Client: The binder, a nanobody, covers a surface made of strand residues (His8, Leu12, Val16, Leu18, Gln30), loop residues (Glu14, Val28, Arg32) and a helix face with Val44, Lys47 and Leu48. The target is a HicB family antitoxin from Desulfofustis sp. PB-SRB1. Both chains are numbered sequentially from the first residue shown.
Target sequence: MERFINIHVEKLPEGVYLATSDDVPGLVAQGRTVTETMEIARDVARKLLEAQAERRTSPSLQIVGDAFDCALVVGG
Starting binder: QVQLQESGGGLVQPGGSLRLSCAASGSFLSNRLAGWYRQPPGKQREWVATINPFDIKTYADSVKGRFAISRDNAKNTVYLQMNDLKPEDTAVYYCNATQGRRRSWGQGTQVTVSS

Computed backbone of the complex, before any changes:
């Protein structure tokens, strides 16, 4: 079942991007672009959430409904 | 808090190799984003390579194909194998560990590539 998470992305002084999330404890991802960073963050989040489900420690996340609006980062 | 100590720097001729090590203490690297950065003489610190807890590795374009990052969780250590070294690789190399927004740094190890 697909769920939403919120990601915080910041540009580091060394010119790479760091993604973290309050919704997924332990999520940390870094990449050369925002797009690469978000791709890595999604993969890391999937793995962390799968591990949490196996331990029955799943966070309460909003389930993707039948209709929604979202922002998309494009370019690069 | 994690404490980091780099080693393995030195003077090497162009085309040579070095392996840098970063030993961690006080906490584990296995659940952190670990990486290498470098500061060339008179320049800003720049990113070199990163490895995450799931072994996803990323490299700066300038080192891709010549450098390899790896981790040994049993030794709580991250490595940077540097091959085909060039004068432009001359820098102080820093180990970094990141958990959430907290970034921890080592003291650095000097690498000098000179003929």
């Amino acid at each position: 079942m697909e769920r939403f998470i919120n990601i915080h992305v910041e540009k580091l002084p060394e010119g790479v991007y760091l993604a973290t999330s309050d919704d997924v404890p332990g999520l940390v991802a870094q990449g050369r672009t925002v797009t690469e960073t978000m791709e890595i963050a999604r993969d890391v989040a999937r793995k962390l959430l799968e591990a949490q489900a196996e331990r029955r420690t799943s966070p309460s996340l909003q389930i993707v409904g039948d209709a929604f609006d979202c922002a998309l980062v494009v370019g690069g | 808090q994690v404490q980091l100590q780099e080693s393995g720097g030195g003077l090497v001729q162009p085309g040579g190799s070095l392996r840098l090590s970063c030993a961690a203490s006080g906490s584990f690297l296995s659940n952190r984003l670990a990486g290498w950065y470098r500061q060339p003489p008179g320049k800003q610190r720049e990113w070199v390579a990163t490895i995450n807890p799931f072994d996803i590795k990323t490299y700066a374009d300038s080192v891709k194909g010549r450098f390899a990052i790896s981790r040994d969780n049993a030794k709580n250590t991250v490595y940077l194998q540097m091959n085909d070294l060039k004068p432009e690789d001359t820098a102080v190399y820093y180990c970094n560990a990141t958990q959430g927004r907290r970034r921890s740094w080592g003291q650095g190890t000097q690498v000098t590539v000179s003929s």
What holds them together, and how firm is the evidence?

Consultant: On the binder, Phe54 packs on the helix, Leu33 on Val28 and Gln30, and Arg45 and Arg103 both form salt bridges with the target's Glu14. Asp61 pairs with the target's Arg32. None of this is measured: the structures are modelled, and each effect rests on how a structure prediction model scores the interface.

Client: Take F54R/T58R first. Phe54 packs on the target's Val44, Lys47 and Leu48; Thr58 only grazes Gln30 and Ile40.

Consultant: This variant is predicted to bind far worse, so the template stays as it is. The model cannot place either arginine reliably. A likely factor is charge, since Arg54 would sit near the target's Lys47, also positive.

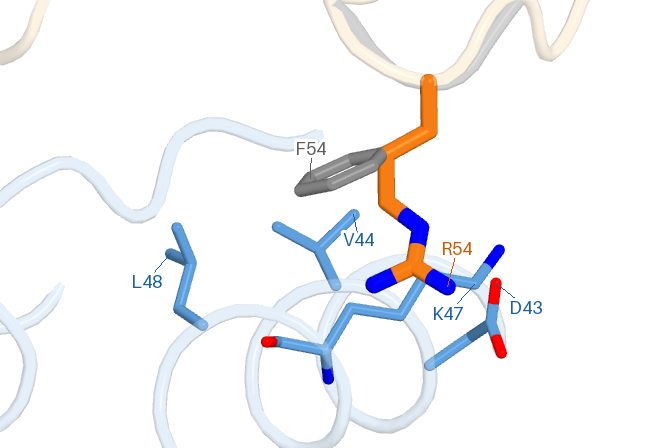
F54R, with the old side chain in gray, the new one in orange and the target's Asp43, Val44, Lys47 and Leu48 in blue. Each close-up shows one of several predicted models, with close polar atoms joined by dashes; some don't hold up in repeat predictions, and the text doesn't count them.

Client: What about a milder change at 54, in F54M/R101I? Arg101 packs on the target's His8 and hydrogen-bonds to it.

Consultant: The modelled interface deteriorates badly, and the template is kept. Again there is no trustworthy placement to read contacts from. Met54 is still hydrophobic but has no aromatic ring, which may matter against the helix. The two substitutions cannot be separated.

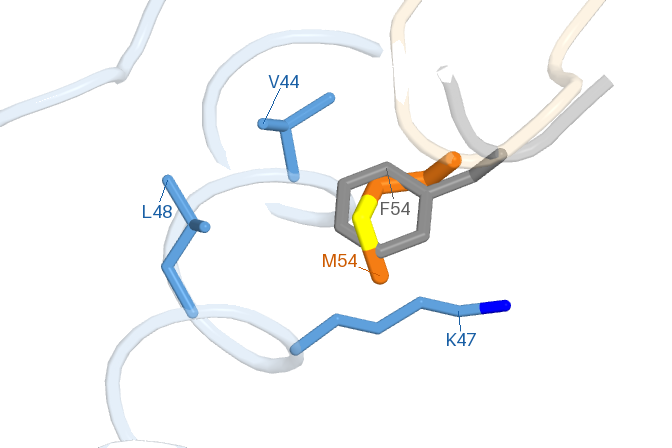
F54M beside the target's Val44, Lys47 and Leu48.

Client: And Y59H/R101W? Tyr59 makes only slight contact with the target's Arg32, while Arg101 has its contacts with His8.

Consultant: Affinity is expected to fall steeply, and the template does not change. Neither new side chain is positioned with confidence. Trp101 may simply be too bulky for its place by His8, though His59 could share the blame.

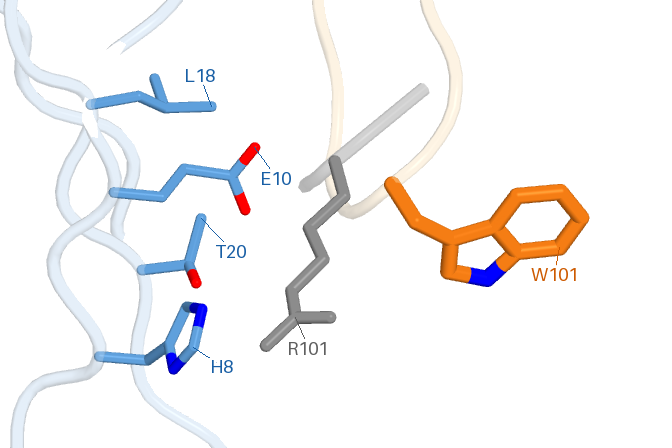
R101W, laid onto the earlier pose, near the target's His8, Glu10, Leu18 and Thr20.

Client: Then Y59D/R101Y, which alters the same two positions, from the same contacts.

Consultant: Here the predicted affinity is essentially unchanged, and the template is retained. Tyr101 packs on the target's His8 and Thr20 and hydrogen-bonds to Thr20; Asp59 still only brushes Arg32. Tyrosine's ring and hydroxyl plausibly make up for the lost arginine contacts.

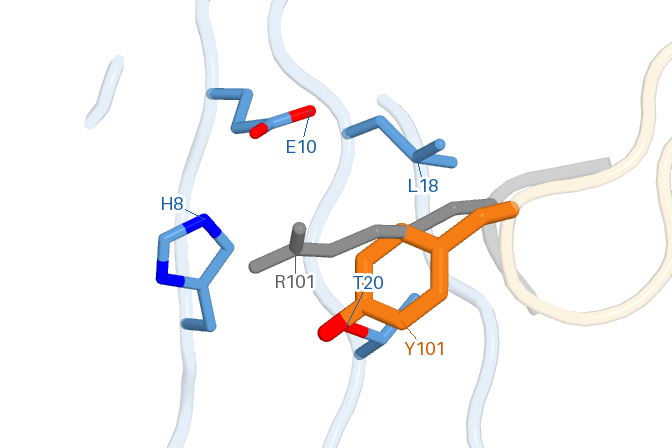
R101Y beside the target's His8, Glu10, Leu18 and Thr20.

Client: How does L33I/Y59P fare? Leu33 packs on the target's Val28 and Gln30, and Tyr59 grazes Arg32.

Consultant: It is predicted to bind much worse, so neither substitution is carried forward. Yet Ile33 keeps both contacts and adds Ala29, and Pro59 still grazes Arg32. Thr50 loses its hydrogen bond to the target's Gln30, but the contacts do not clearly account for so large a drop.

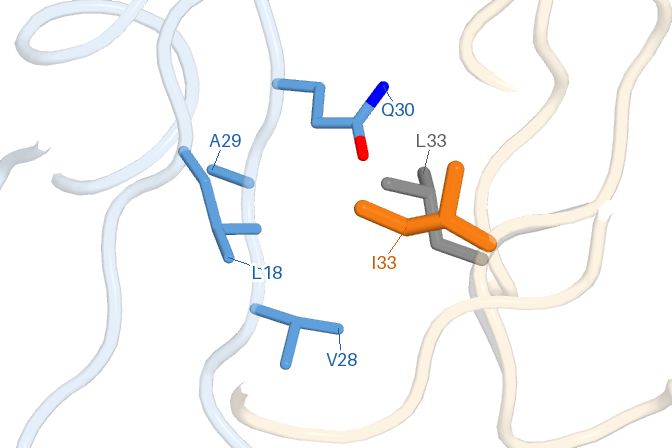
L33I against the target's Leu18, Val28, Ala29 and Gln30.

Client: Does positive charge suffice in the third loop? R101K/R103K keeps it at both places. Arg101 contacts His8; Arg103 packs on the target's Leu12 and forms a salt bridge with Glu14.

Consultant: The variant is expected to reduce affinity greatly, leaving the template in place. Its loop cannot be modelled with confidence. Charge alone seems not to be enough; lysine lacks arginine's broad, flat head group, which may be what is missed.

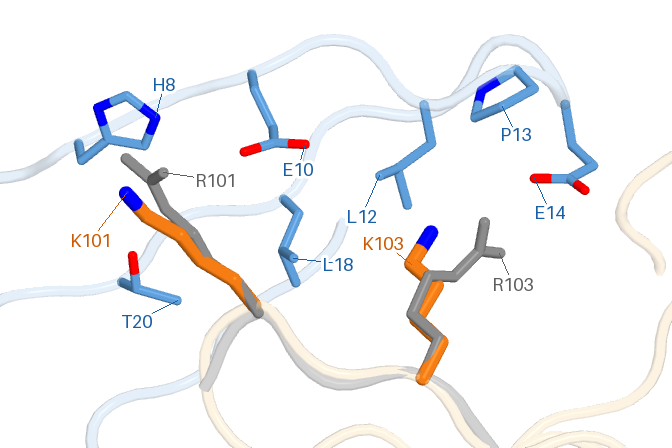
R101K and R103K, laid onto the earlier pose, near the target's His8, Glu10, Leu12, Pro13, Glu14, Leu18 and Thr20.

Client: Next is R32K/P53R. Neither Arg32 nor Pro53 has a steady contact with the target.

Consultant: The modelled interface improves, and both substitutions enter the template. Arg53 now packs on the target's Leu48, while Lys32 still touches nothing steadily. Arg101 loses its hydrogen bond to His8 but still packs on it. The longer side chain at 53 probably helps by reaching the helix, although the pair was changed together.

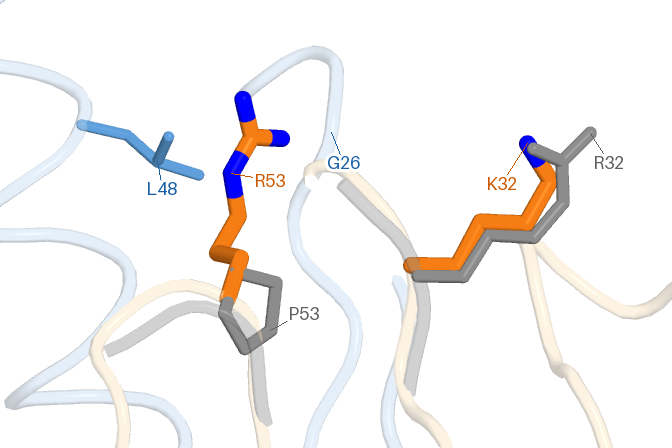
P53R and R32K, with the target's Gly26 and Leu48.

Client: On that new template, consider R101N/R103K. Arg101 packs on the target's His8, and Arg103 still has Leu12 and Glu14.

Consultant: Predicted binding is far worse, and the template stands. Once more the new side chains have no dependable position. Asn101 is shorter than arginine and uncharged, so it may offer His8 too little, but Lys103 may contribute as well.

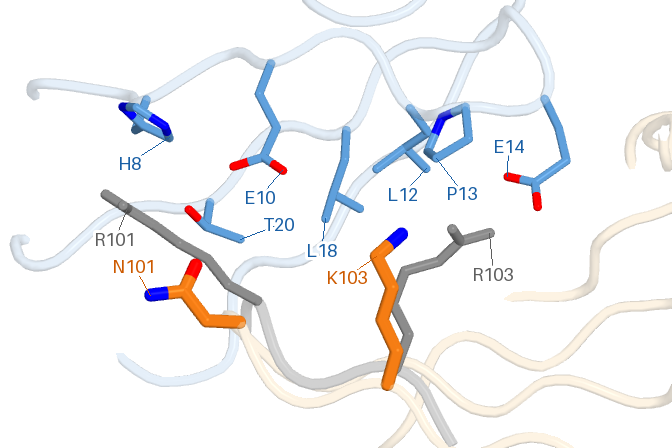
R101N and R103K, laid onto the earlier pose, near the target's His8, Glu10, Leu12, Pro13, Glu14, Leu18 and Thr20.

Client: What if both arginines that pack on the target, at 53 and 101, are shortened? That is R53V/R101T, replacing contacts with Leu48 and His8.

Consultant: A large loss of affinity is predicted, and the template keeps its arginines. Val53 has no steady contact with the target, and Thr101 merely skims Glu10, Leu18 and Thr20. Insufficient reach is the likely reason.

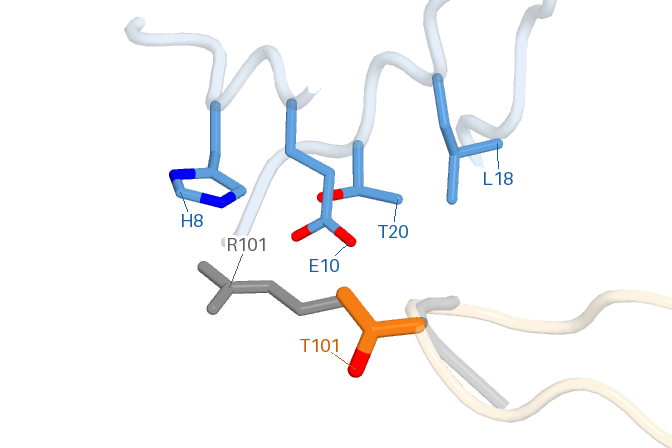
R101T beside the target's His8, Glu10, Leu18 and Thr20.

Client: I56F/Q99E adds a ring in the second loop and a negative charge in the third. Ile56 lightly touches the target's Asp43 and Lys47; Gln99 lightly touches Val28.

Consultant: This one is predicted to bind better, so Phe56 and Glu99 join the template. Phe56 packs on the target's Ile40, whereas Glu99 has the same light touch on Val28 as before. The larger hydrophobic surface at 56 is the likelier source of the gain, though that is not isolated.

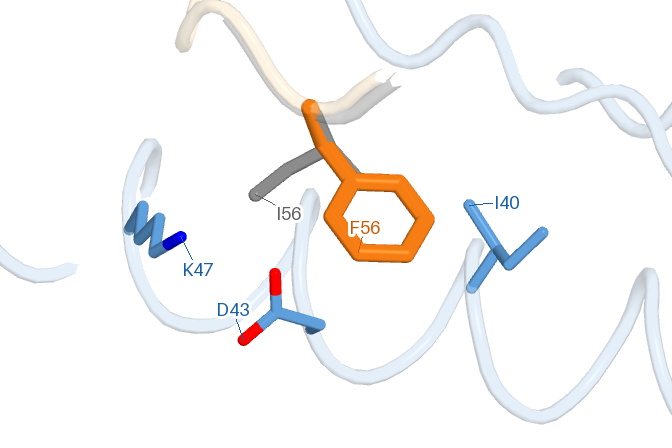
I56F beside the target's Ile40, Asp43 and Lys47.

Client: Could tyrosine replace the phenylalanine at 54? The variant is F54Y/R101D; Phe54 packs on the target's Val44, Lys47 and Leu48, and Arg101 on His8.

Consultant: The modelled interface is severely weakened, and the template is unchanged. No reliable contacts emerge for either residue. Tyr54 keeps the ring but brings a polar hydroxyl to a partly hydrophobic patch, a possible cost. Asp101, which reverses a charge, may be just as much to blame.

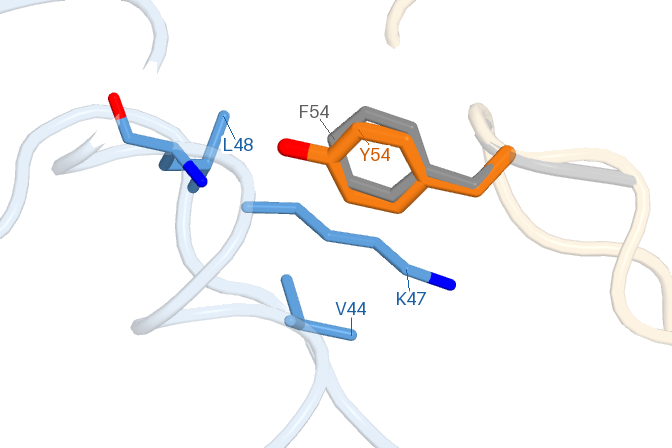
F54Y, laid onto the earlier pose, near the target's Val44, Lys47 and Leu48.

Client: L33I returns, now as L33I/G100A. Leu33 packs on the target's Val28 and Gln30; Gly100 slightly touches Leu18, Thr20 and Val28.

Consultant: Affinity is expected to drop, less drastically than in many of these variants, and the template is kept. Ile33 again adds Ala29, and Ala100 touches what glycine did. Thr98 no longer packs on the target's Val28, which may be part of the cost.

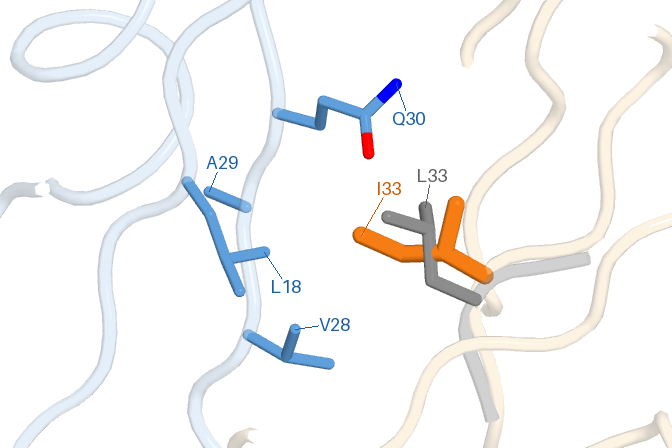
L33I against the target's Leu18, Val28, Ala29 and Gln30.

Client: Would more hydrophobic surface help, as in N52L/R53L? Asn52 barely meets the target's Val44, and Arg53 packs on Leu48.

Consultant: It is predicted to bind far worse, so the template holds. Oddly, contacts increase: Leu52 packs on Ala29, Leu53 on Val44 and Leu48, and Leu33 gains Ala29. Phe56 trades Ile40 for Asp43 and Val44, and Thr98 loses Val28. The contact list does not explain the size of the loss.

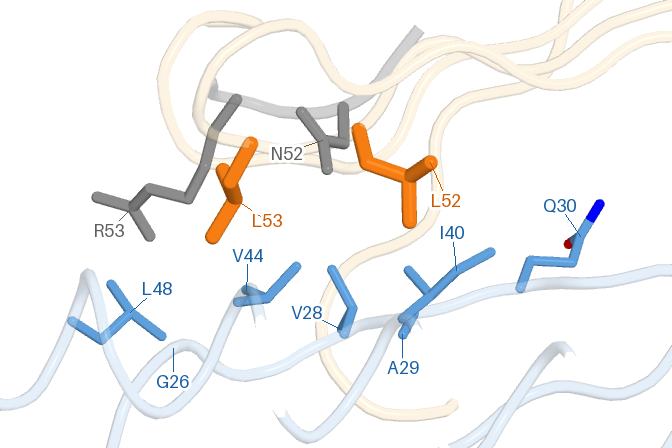
R53L and N52L, with the target's Gly26, Val28, Ala29, Gln30, Ile40, Val44 and Leu48.

Client: Now L29I/T58N. Neither Leu29 nor Thr58 has a steady contact with the target in this template.

Consultant: The variant is expected to enhance affinity, and both substitutions are carried forward. Asn58 hydrogen-bonds to the target's Glu36, while Ile29 remains out of contact. Thr50 loses its hydrogen bond to Gln30. The new polar contact at 58 is a reasonable explanation, with a part for Ile29 not excluded.

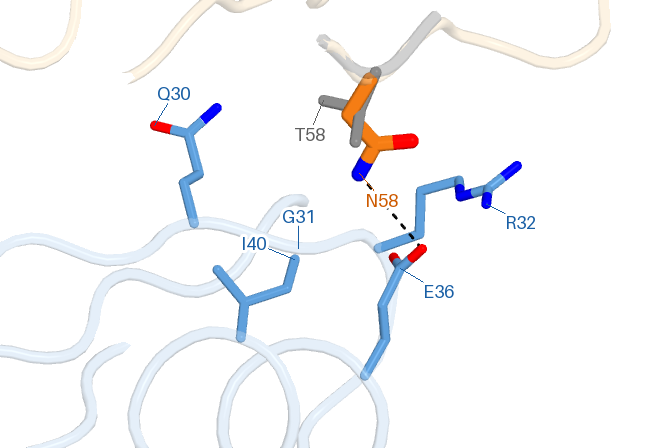
T58N beside the target's Gln30, Gly31, Arg32, Glu36 and Ile40.

Client: What follows from T50Y/R53N? Thr50 now only grazes the target's Gln30, and Arg53 packs on Leu48.

Consultant: Predicted affinity falls sharply, and the template remains. Tyr50 does pack on Gln30, and its side chain hydrogen-bonds to that residue's backbone. But Asn53 only skims Leu48, Phe54 loses Val44, and Trp105 loses Glu14. The bulk of Tyr50 may disturb its neighbours.

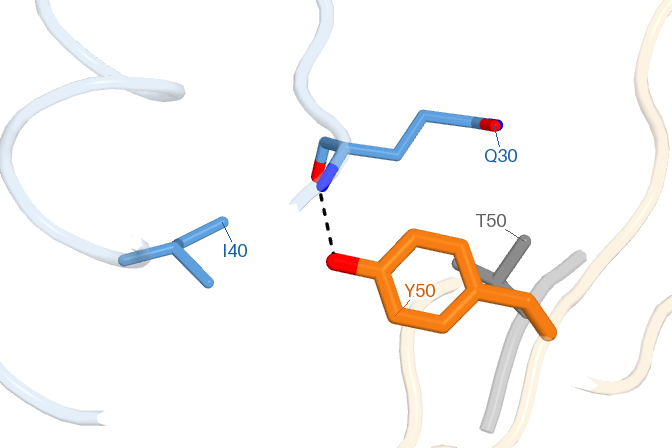
T50Y beside the target's Gln30 and Ile40.

Client: F28S/K57P changes two residues that have no steady contact with the target. Does it register?

Consultant: Hardly: the modelled interface scores about the same, and the template is not replaced. Ser28 and Pro57 make no steady contact either, which fits the flat result. Phe56 does stop packing on the target's Ile40, without a visible penalty.

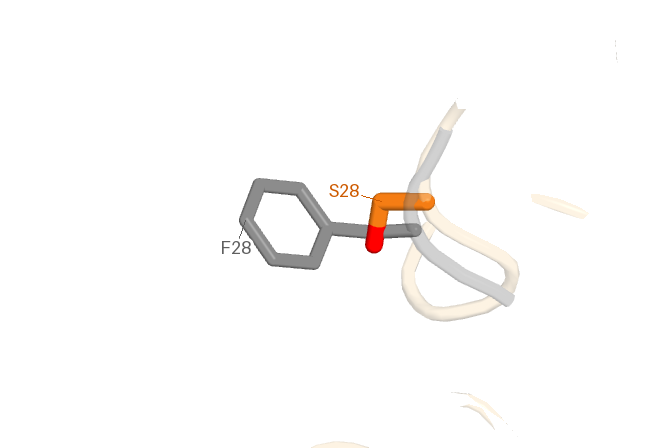
F28S, at a position with no target residue close enough to be drawn.

Client: And T98I/E99I? Thr98 packs on the target's Leu18 and Val28, and Glu99 lightly touches Val28.

Consultant: The prediction is much weaker binding, so the template keeps Thr98 and Glu99. Neither isoleucine can be placed with confidence. Isoleucine is bulkier than threonine and may crowd this spot, but the pair leaves the cause open.

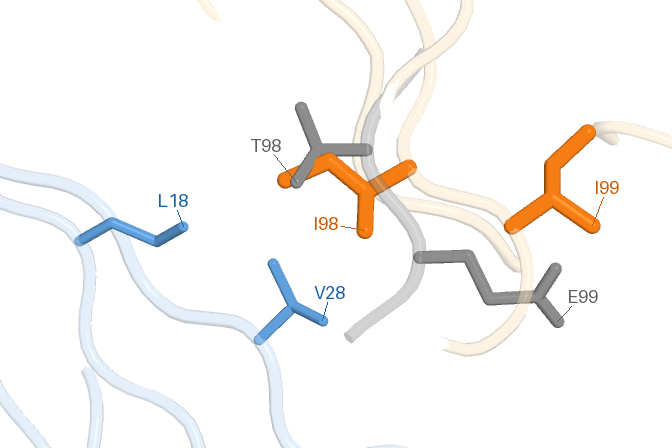
T98I and E99I, laid onto the earlier pose, near the target's Leu18 and Val28.

Client: Consider L33M/F54D, where Leu33 packs on the target's Val28 and Gln30, and Phe54 on Val44, Lys47 and Leu48.

Consultant: The modelled interface worsens greatly, and the template survives intact. Met33 keeps Leu33's contacts and adds Ala29. Asp54 packs only on Lys47; Arg53 leaves Leu48 and hydrogen-bonds to the backbone of Gly26. Putting a charged residue where Val44 and Leu48 had a hydrophobic partner is the probable weakness.

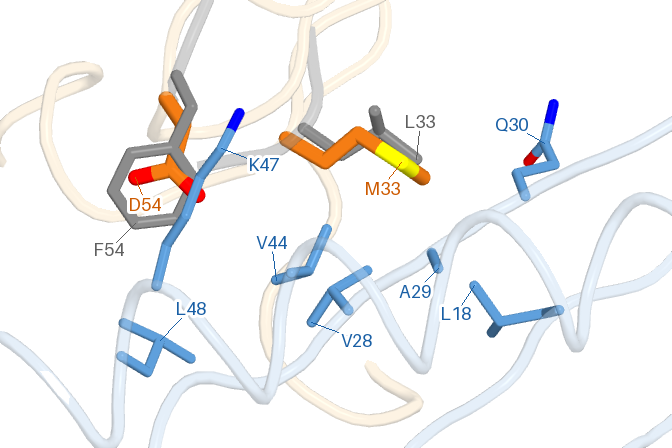
L33M and F54D, with the target's Leu18, Val28, Ala29, Gln30, Val44, Lys47 and Leu48.

Client: So which design is the overall best?

Consultant: The template carrying L29I/R32K/P53R/I56F/T58N/Q99E, which is predicted to bind far better than the starting binder.
Final binder: QVQLQESGGGLVQPGGSLRLSCAASGSFISNKLAGWYRQPPGKQREWVATINRFDFKNYADSVKGRFAISRDNAKNTVYLQMNDLKPEDTAVYYCNATEGRRRSWGQGTQVTVSS

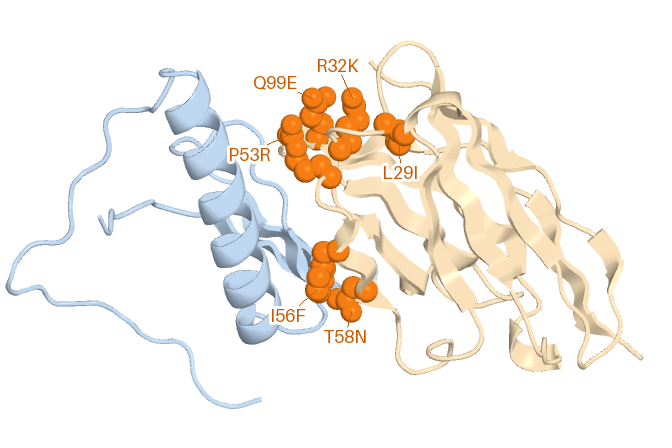
The whole complex, target in pale blue and binder in pale orange, with the side chains that differ from the start as orange spheres.

Client: What does this target want from a binder?

Consultant: The predictions favor an aromatic, nonpolar residue at 54 against Val44, Lys47 and Leu48: Arg, Met, Tyr and Asp all come with large losses. They favor Arg53 reaching Leu48, with Val, Leu and Asn each in poorer variants, and probably Phe56 and Asn58 facing Ile40 and Glu36. Leu33 looks best left alone, since Ile and Met accompany losses despite keeping its contacts.

In the third loop, Arg101 by His8 is favored, with Tyr the only replacement that holds level. Arg103, paired with Glu14, looks preferable to Lys, though Lys103 is only tried alongside changes at 101. Thr98 also seems worth keeping. The things to avoid are charge at 54, short side chains at 53 and 101, and the assumption that more contacts mean tighter binding. Because every variant pairs two substitutions, each of these lessons remains an inference about a prediction.